Side-chain swaps in an antibody against a Photobacterium DUF2787 protein

The antibody Fv studied here covered a surface of helices, loops and a short stretch of strand on a DUF2787 domain-containing protein from Photobacterium. This surface mixed charged and polar side chains with hydrophobic patches and exposed backbone. All structures and outcomes below were computed predictions, not measurements.

Target sequence: MIEQHYGELQLPLALHRHLEKLLSCYTIPVQATRLVINYRALDYYQTKQGLHPVEIQLKKNGNQWLVVFIASFSFINTHHKSVDVELYFHLINHWCYQPDAGGRCDLLHPAVIDLFHTWVAAFLRHIQYQQFDDISLTILR

Starting antibody: VH: QVQLVQSGAEVKKPGASVKVSCKAFGYTFTNYRMHWVRQAPGQGLEWVGWIKPSSGFTNYAQKFQGRVTMTRDTSISTAYMELSRLRSDDTAVYYCARSLPGSFIIDIWGQGTMVTVSS VL: DIQMTQSPSSVSASVGDRVTIACRASESVIFNLNWYQQRPGKAPQLLIYAADNLESGVPSRFSGSGSGTDFTLTINSLQPEDFATYYCQQIKDGLLTFGGGTKLEIK

Modelled complex:
């Protein structure tokens, strides 16, 4: 069961449902305490154009999983061999990071909550249309 | 009207090659991945591979690696699949099919091209 | 490569019946599973994408469910045009696999 409430912040219902369905696809050992979900599109890594990869990290809290952060990544330019953080939402501590837009900000600010909801809606549409062809869950510990 | 029109039936001997064409109508050819899927008589669908027309990048099922080549000519909105070293079990209807931009949801199929491999 | 197993391989049913068709993947595909209908002598047509999303123009008597490795296509109140072969298809790492098909025949 994934926590839906993070103080004043609530996971959008559709994202919560997606994450619950996704975790149900795996047998997760009872001793696991940290999970990472990676969403990738083959084209982006080969052409450096298209759909940016996403990472969602969860940690165990009692009998529940908490979403720690949701982040997207991009290549800075076509010469770089690895991706860097593009957008980062830390749900537990309520901050957002946008390196191209002045860095760190308060996730609870209404404009940032609007960004978060808009971003989540687009993310879920990409999943719905199978634009991520590599979705994986990794047990970190 | 969106449509994929394929070249006509082919009869080949074992060891030969075949090249099937697929011409796209009614949409921007370079925006949609083109797949090739085959169906032996009385059998199910088998994915062969895809080509991304904008870049020419391809991805093939492991079974066909080394025997299949997918190409395209963007000036005439046409995709091609060439299968070499043909065997009798390559006898099938070969479909081209497009998938939606940035995804692998196949929405439009060609009429199919029968390829018969017999001695 | 991921193997896709459909069951049953064929089923006989009457107009008005409810039919379920199963698809099992050899490893998790999460929700990246699509369903196609192929009428005799015709090319396949998309019915359902991402496990449970109905393609535009497909009758509401079709529905999909499942996630991970186990998926189901359900047809409520069969119509004469529904007698066809049905295929599931997965996508992972830029590679696609079709199931073996389920032929739905009139009883």

Numbering runs sequentially along each chain rather than following an antibody scheme. Antibody residues are marked heavy or light, and all others are the target's. At the start, the heavy chain formed salt bridges with Asp43 and laid its CDR-H3 loop along Tyr129, Gln130, Gln131 and Asp133. The light chain shared that stretch and also reached the helix bearing His18, Lys21 and Leu22.

The first trial, light Ile30Thr in CDR-L1, made predicted binding stronger. Isoleucine had rested against Cys25, Tyr26 and Ile135, whereas threonine met Leu22 and Ile135. Elsewhere, heavy Ser103 and light Ile91 gained contact with Gln130, and light Asp93 with Asp134. The smaller side chain may have let neighbouring loops settle closer. This variant became the current lead.

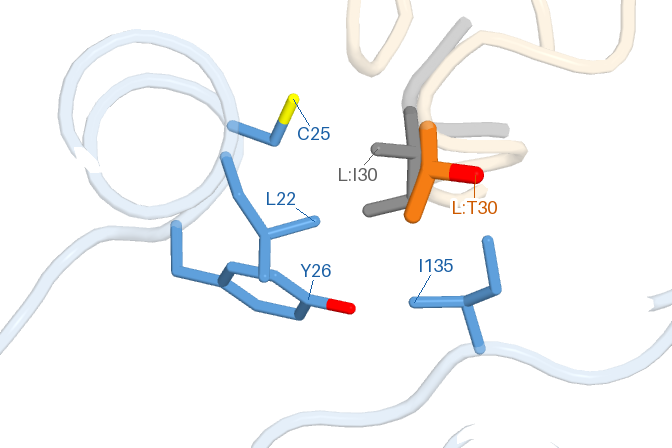
Light Ile30Thr, with the old side chain in gray, the new one in orange and target Leu22, Cys25, Tyr26 and Ile135 in blue. Here and below, any dashes link polar atoms that lie close in one sampled model; the description keeps to bonds found in a majority of the models.

Heavy Phe57Val/light Ile91Leu came next and was expected to enhance affinity. In CDR-H2, valine gave up most of the ring's contact with Gln46. In CDR-L3, leucine, which branches farther from the backbone than isoleucine, kept Gln130 and added Asp133. Heavy Pro101 gained a backbone hydrogen bond to Gln131, while heavy Trp50 and heavy Ser103 lost packing. Neither swap could be credited alone, and both were carried forward.

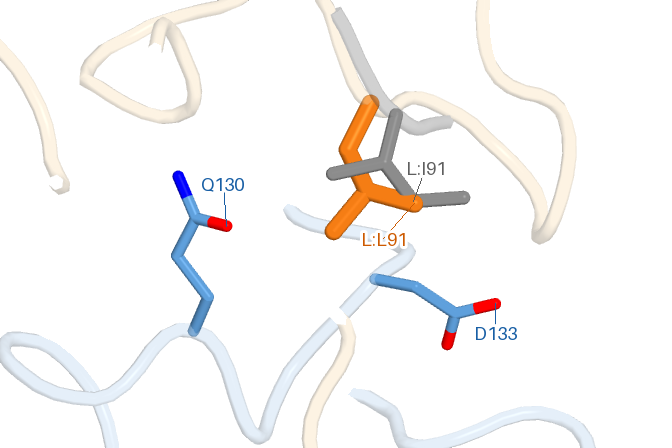
Light Ile91Leu beside target Gln130 and Asp133.

With light Phe31Trp/light Tyr49Val, predicted binding was far weaker. The phenylalanine had lain against His18, Lys21 and Leu22, but the antibody now sat differently and tryptophan only grazed Asp133. The framework valine still touched Tyr129. The larger ring may not have fitted against the helix, though the lost tyrosine could also have mattered. Both swaps were dropped.

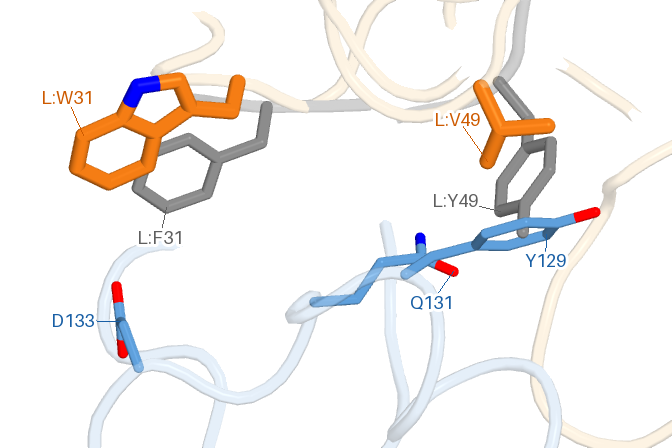
Light Phe31Trp/light Tyr49Val near target Tyr129, Gln131 and Asp133, with the old antibody laid onto the new pose.

Heavy Arg33Thr/light Asn32Thr was expected to reduce affinity greatly. The arginine had formed a salt bridge with Asp43, and the asparagine had touched Gln130 and hydrogen-bonded to the Phe132 backbone. Threonine is short and uncharged, so it plausibly filled neither role, but the variant could not be placed reliably on the target. The current lead stood.

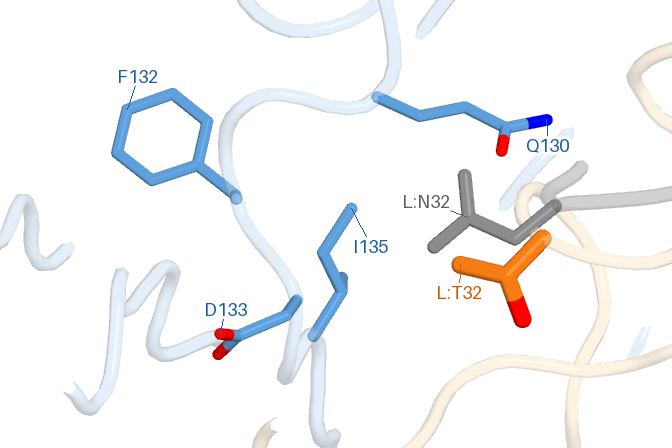
Light Asn32Thr with target Gln130, Phe132, Asp133 and Ile135.

Predicted binding was weaker for heavy Pro101Arg/light Phe31Ile, which was set aside. Arginine preserved the hydrogen bond to Gln131, a bond made through the antibody's backbone. Isoleucine held on to Lys21 but lost His18 and Leu22. Together with the tryptophan variant, this suggested that the helix suited a flat ring of phenylalanine's size, although neither trial changed that position alone.

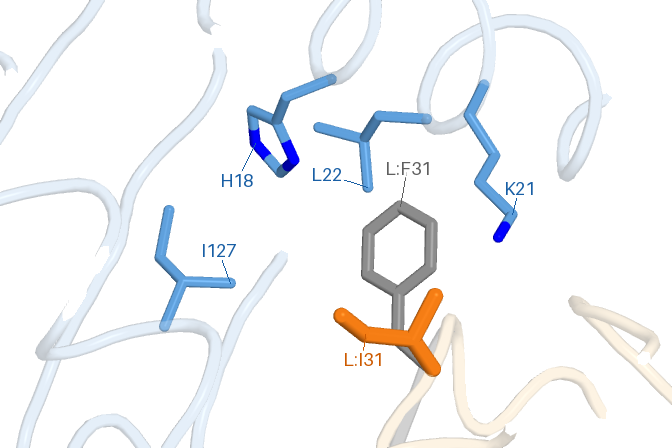
Light Phe31Ile with target His18, Lys21, Leu22 and Ile127.

The single swap heavy Asp107Leu in CDR-H3 gave stronger predicted binding and joined the current lead. Neither side chain made steady contact with the target, but heavy Phe104 gained a backbone-to-backbone hydrogen bond with Gln130. Replacing a charge near the loop's base with a hydrophobic group may have adjusted how the loop presented its backbone.

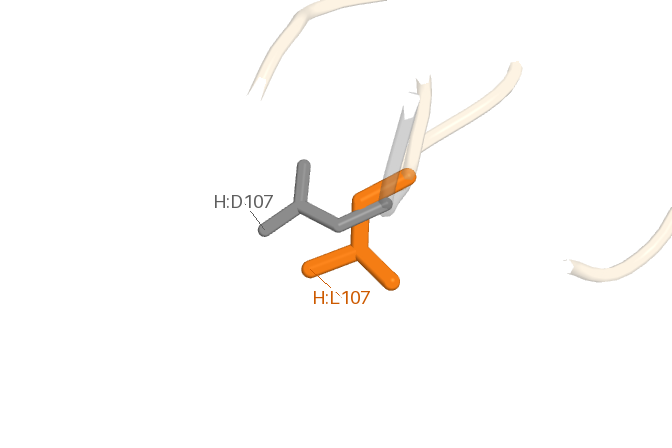
Heavy Asp107Leu, with no target residue close enough to be drawn.

Heavy Phe104Ile/heavy Ile105Leu left predicted binding much weaker and was discarded. The new isoleucine still met Asp133 but lacked the backbone bond to Gln130, and the leucine only brushed Tyr129 and Gln130, where its predecessor had packed. Light Asn32 and light Gly94 also rearranged their contacts. Since both positions stayed hydrophobic, shape appeared to matter here beyond greasiness alone.

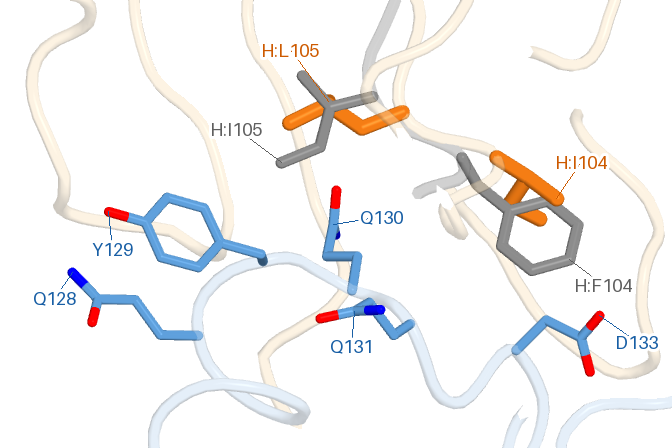
Heavy Phe104Ile/heavy Ile105Leu among target Tyr129, Gln130, Gln131 and Asp133.

For light Asn32Leu/light Gly94Glu, the expected affinity fell sharply, and the current lead was retained. Asparagine had lain against Gln130, and the glycine backbone had hydrogen-bonded to Asp133. No dependable arrangement emerged for the variant, leaving its contacts unknown. Glutamate may have been repelled by Asp133, while leucine removed a polar group beside Gln130.

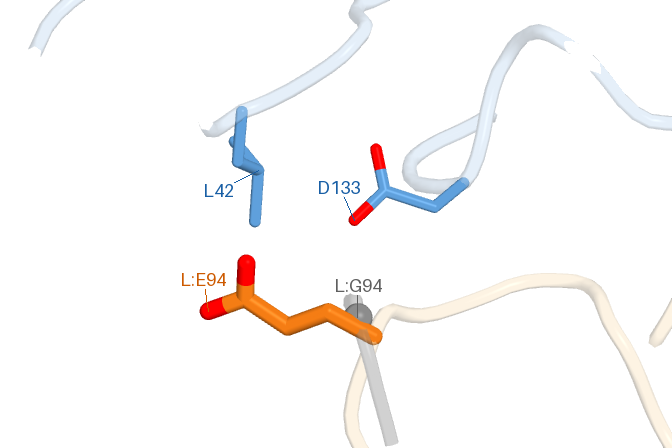
Light Gly94Glu near target Leu42 and Asp133, with the variant laid onto the earlier design's pose.

Heavy Phe104His/light Gly94Ala was also predicted to bind far more weakly and was not kept. Both original residues had engaged Asp133, and the phenylalanine had made the backbone bond to Gln130. The new complex was too uncertain to read. Histidine's smaller, more polar ring could have been responsible, as could alanine, which cannot comfortably adopt every backbone shape open to glycine.

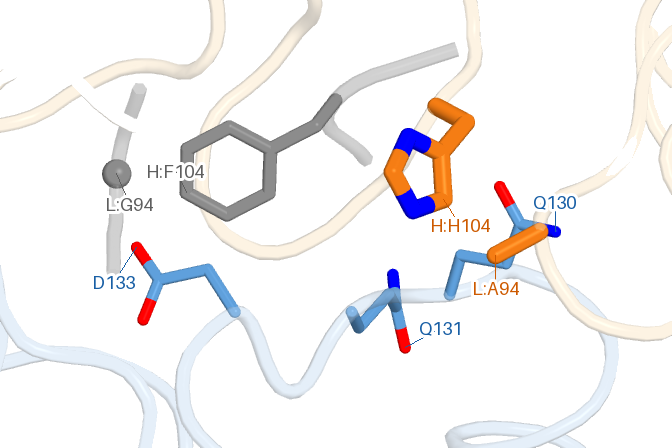
Heavy Phe104His/light Gly94Ala with target Gln130, Gln131 and Asp133.

The trial of heavy Arg33Asn/heavy Lys52Arg produced weaker predicted binding. Both original residues, in CDR-H1 and CDR-H2, had formed salt bridges with Asp43. The new arginine reproduced the lysine's contacts, but asparagine made no lasting contact. Asp43 therefore seemed to prefer a positive partner at each position, and the original pair stayed.

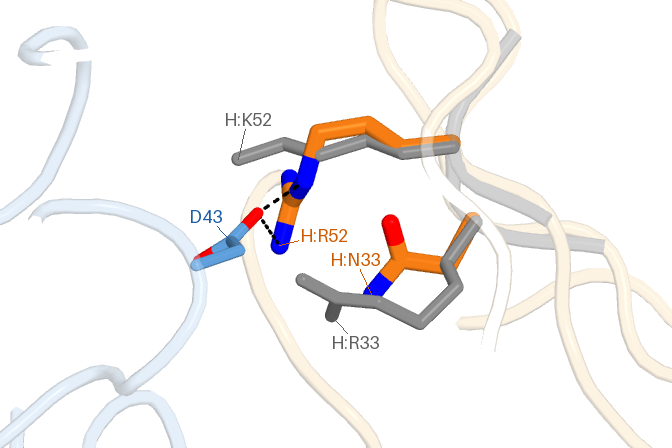
Heavy Arg33Asn/heavy Lys52Arg around target Asp43.

Heavy Ser103Asp/light Leu91Phe was expected to reduce affinity severely and went no further. Serine had hydrogen-bonded to the Tyr129 backbone, and leucine had touched Asp133. The variant had no trustworthy placement, so only chemistry offered clues: a charged aspartate cannot donate a hydrogen bond as serine's hydroxyl does, and phenylalanine needs more room than leucine.

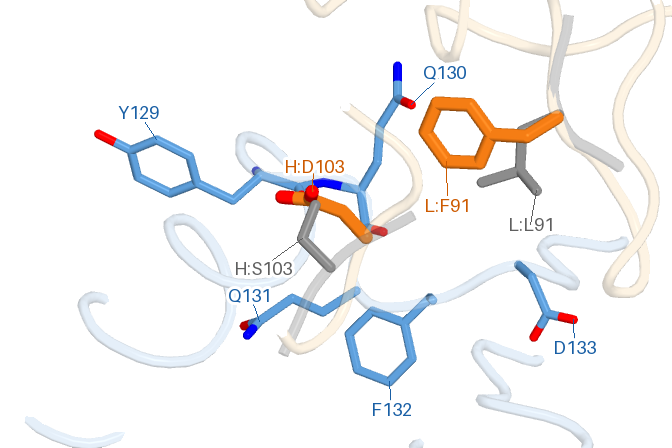
Heavy Ser103Asp/light Leu91Phe along target Tyr129 to Asp133, with the variant laid onto the earlier design's pose.

After heavy Tyr32His/light Leu95Ile, predicted binding was stronger, and both swaps entered the current lead. These positions, in CDR-H1 and CDR-L3, had no steady hold on the target before or after. The only contact change was that heavy Lys52 lost its packing against Asp43 while keeping the salt bridge. The contacts did not explain the gain.

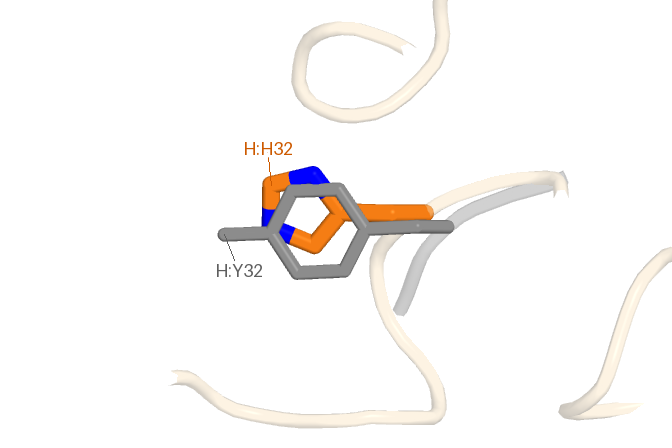
Heavy Tyr32His, with no target residue near enough to appear.

Light Asp93Pro/light Gly94Lys weakened predicted binding by a wide margin and was rejected. Both original CDR-L3 residues had hydrogen-bonded to Asp133 through their backbones, and the aspartate had also touched Leu42. Proline instead lay against Asp134, and lysine merely skimmed Leu42 and Asp133. Proline has no backbone NH and lysine lacks glycine's freedom, so the pair probably distorted the loop. A new contact between light Thr30 and Tyr26 did not compensate.

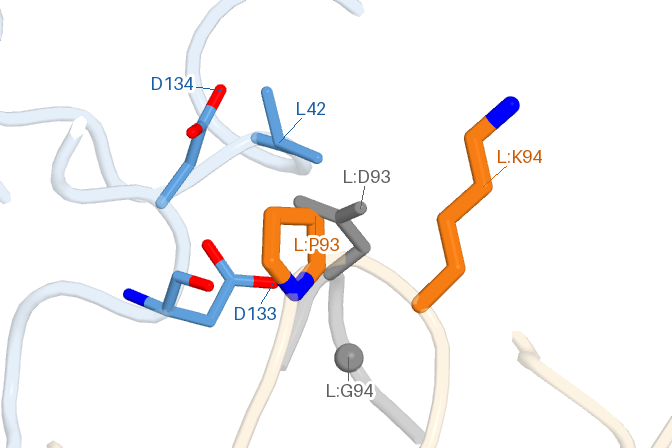
Light Asp93Pro/light Gly94Lys beside target Leu42, Asp133 and Asp134.

With heavy Leu100Arg/light Asp93Gly, the expected affinity was essentially unchanged, so the current lead remained. Arginine leaned on Tyr129 as leucine had, perhaps through its long hydrocarbon stem. Glycine kept the backbone bond to Asp133 while shedding both the Leu42 contact and a negative charge near Asp134, effects that may have cancelled. Light Thr30 again reached Tyr26. Set against the proline variant, this hinted that the backbone at light position 93 mattered more than its side chain.

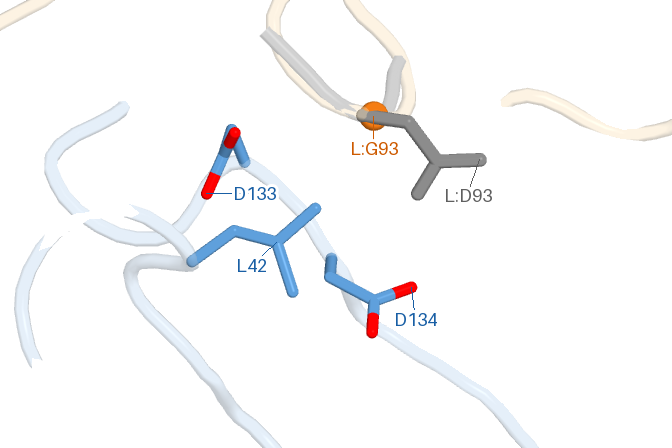
Light Asp93Gly with target Leu42, Asp133 and Asp134.

Heavy Ser103Met on its own made predicted binding far weaker and was dropped. Methionine settled against Tyr129 and Gln131 but could not replace serine's hydrogen bond to the Tyr129 backbone. The neighbouring backbone bonds, from heavy Gly102 to Gln131 and heavy Phe104 to Gln130, disappeared too. The longer side chain probably pushed the loop out of alignment, at a cost that extra packing could not repay.

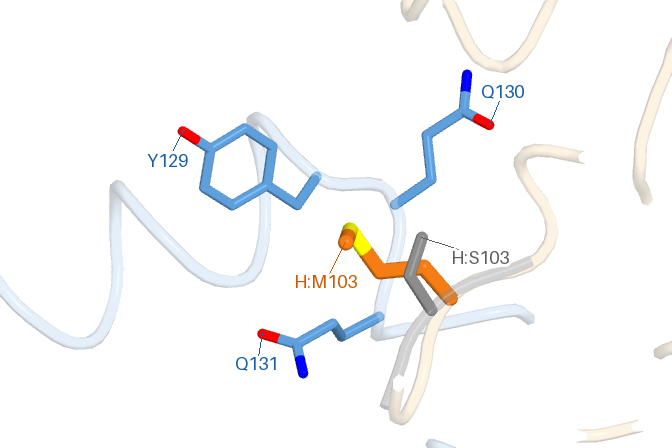
Heavy Ser103Met next to target Tyr129, Gln130 and Gln131.

Light Asn53Tyr in CDR-L2 left predicted binding about the same and was not adopted. Tyrosine kept asparagine's packing against Gln128 but lost its hydrogen bond. Meanwhile, light Tyr49 gained a hydrogen bond to Gln128 and light Thr30 touched Tyr26, which may have made up the difference.

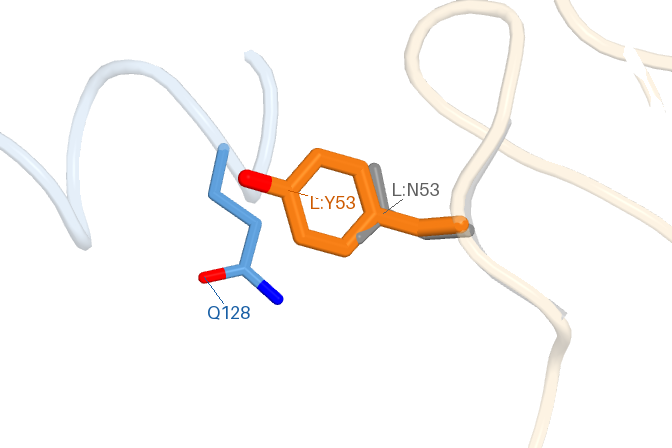
Light Asn53Tyr beside target Gln128.

Heavy Ser103Thr/light Asn53Ser was expected to reduce affinity, and the current lead was kept. The new light-chain serine still hydrogen-bonded to Gln128, and light Ala50 took up packing there. Threonine, despite its hydroxyl, lost the bond to the Tyr129 backbone and pressed against Tyr129 and Gln131, much as methionine had. Its extra methyl group was the likelier cause, though the two swaps were not separated.

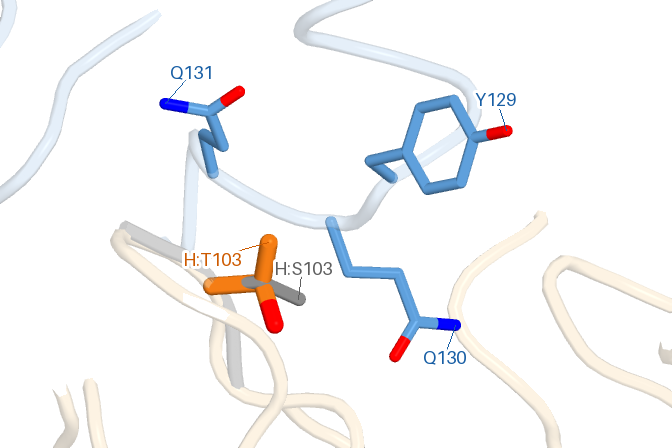
Heavy Ser103Thr with target Tyr129, Gln130 and Gln131.

The best design overall combined heavy Tyr32His/Phe57Val/Asp107Leu with light Ile30Thr/Ile91Leu/Leu95Ile. Its predicted binding was far stronger than the starting antibody's, and its interface was modelled with confidence.

Final antibody: VH: QVQLVQSGAEVKKPGASVKVSCKAFGYTFTNHRMHWVRQAPGQGLEWVGWIKPSSGVTNYAQKFQGRVTMTRDTSISTAYMELSRLRSDDTAVYYCARSLPGSFIILIWGQGTMVTVSS VL: DIQMTQSPSSVSASVGDRVTIACRASESVTFNLNWYQQRPGKAPQLLIYAADNLESGVPSRFSGSGSGTDFTLTINSLQPEDFATYYCQQLKDGILTFGGGTKLEIK

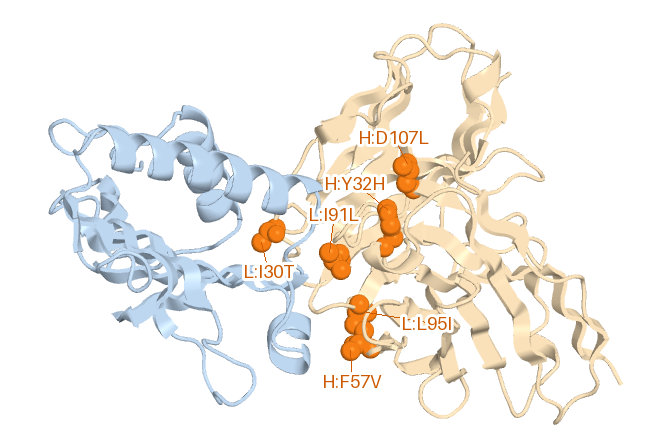
The whole final complex, with the target in pale blue, the antibody in pale orange and the side chains that differ from the start as orange spheres.

Taken together, the predictions favored a binder that followed the target from Gln128 to Asp133 with hydrogen bonds, many involving backbone atoms. Heavy Gly102, heavy Ser103 and heavy Phe104 bonded to Gln131, Tyr129 and Gln130 respectively, light Asn34 to Gln130, and light Asp93 and light Gly94 to Asp133. The clearest preference was for a small hydroxyl side chain, serine, at heavy position 103. Paired swaps pointed less directly to phenylalanine and isoleucine at heavy positions 104 and 105, asparagine at light position 32 and glycine at light position 94.

Around that core, the predictions favored positive charges at heavy positions 33 and 52 for Asp43, a phenyl ring at light position 31 for His18, Lys21 and Leu22, and threonine over isoleucine at light position 30. Light Asp52 supplied a salt bridge to Lys21 but was never varied. Heavy position 100 and light positions 53 and 93 appeared to tolerate some change, and gains also came from loop residues with no steady target contact, such as leucine at heavy position 107. The changes to avoid, as far as these predictions went, were adding bulk at heavy position 103 or light position 94, reshaping the closely fitted hydrophobic side chains, removing a positive partner of Asp43, and trading the central hydrogen bonds for extra packing.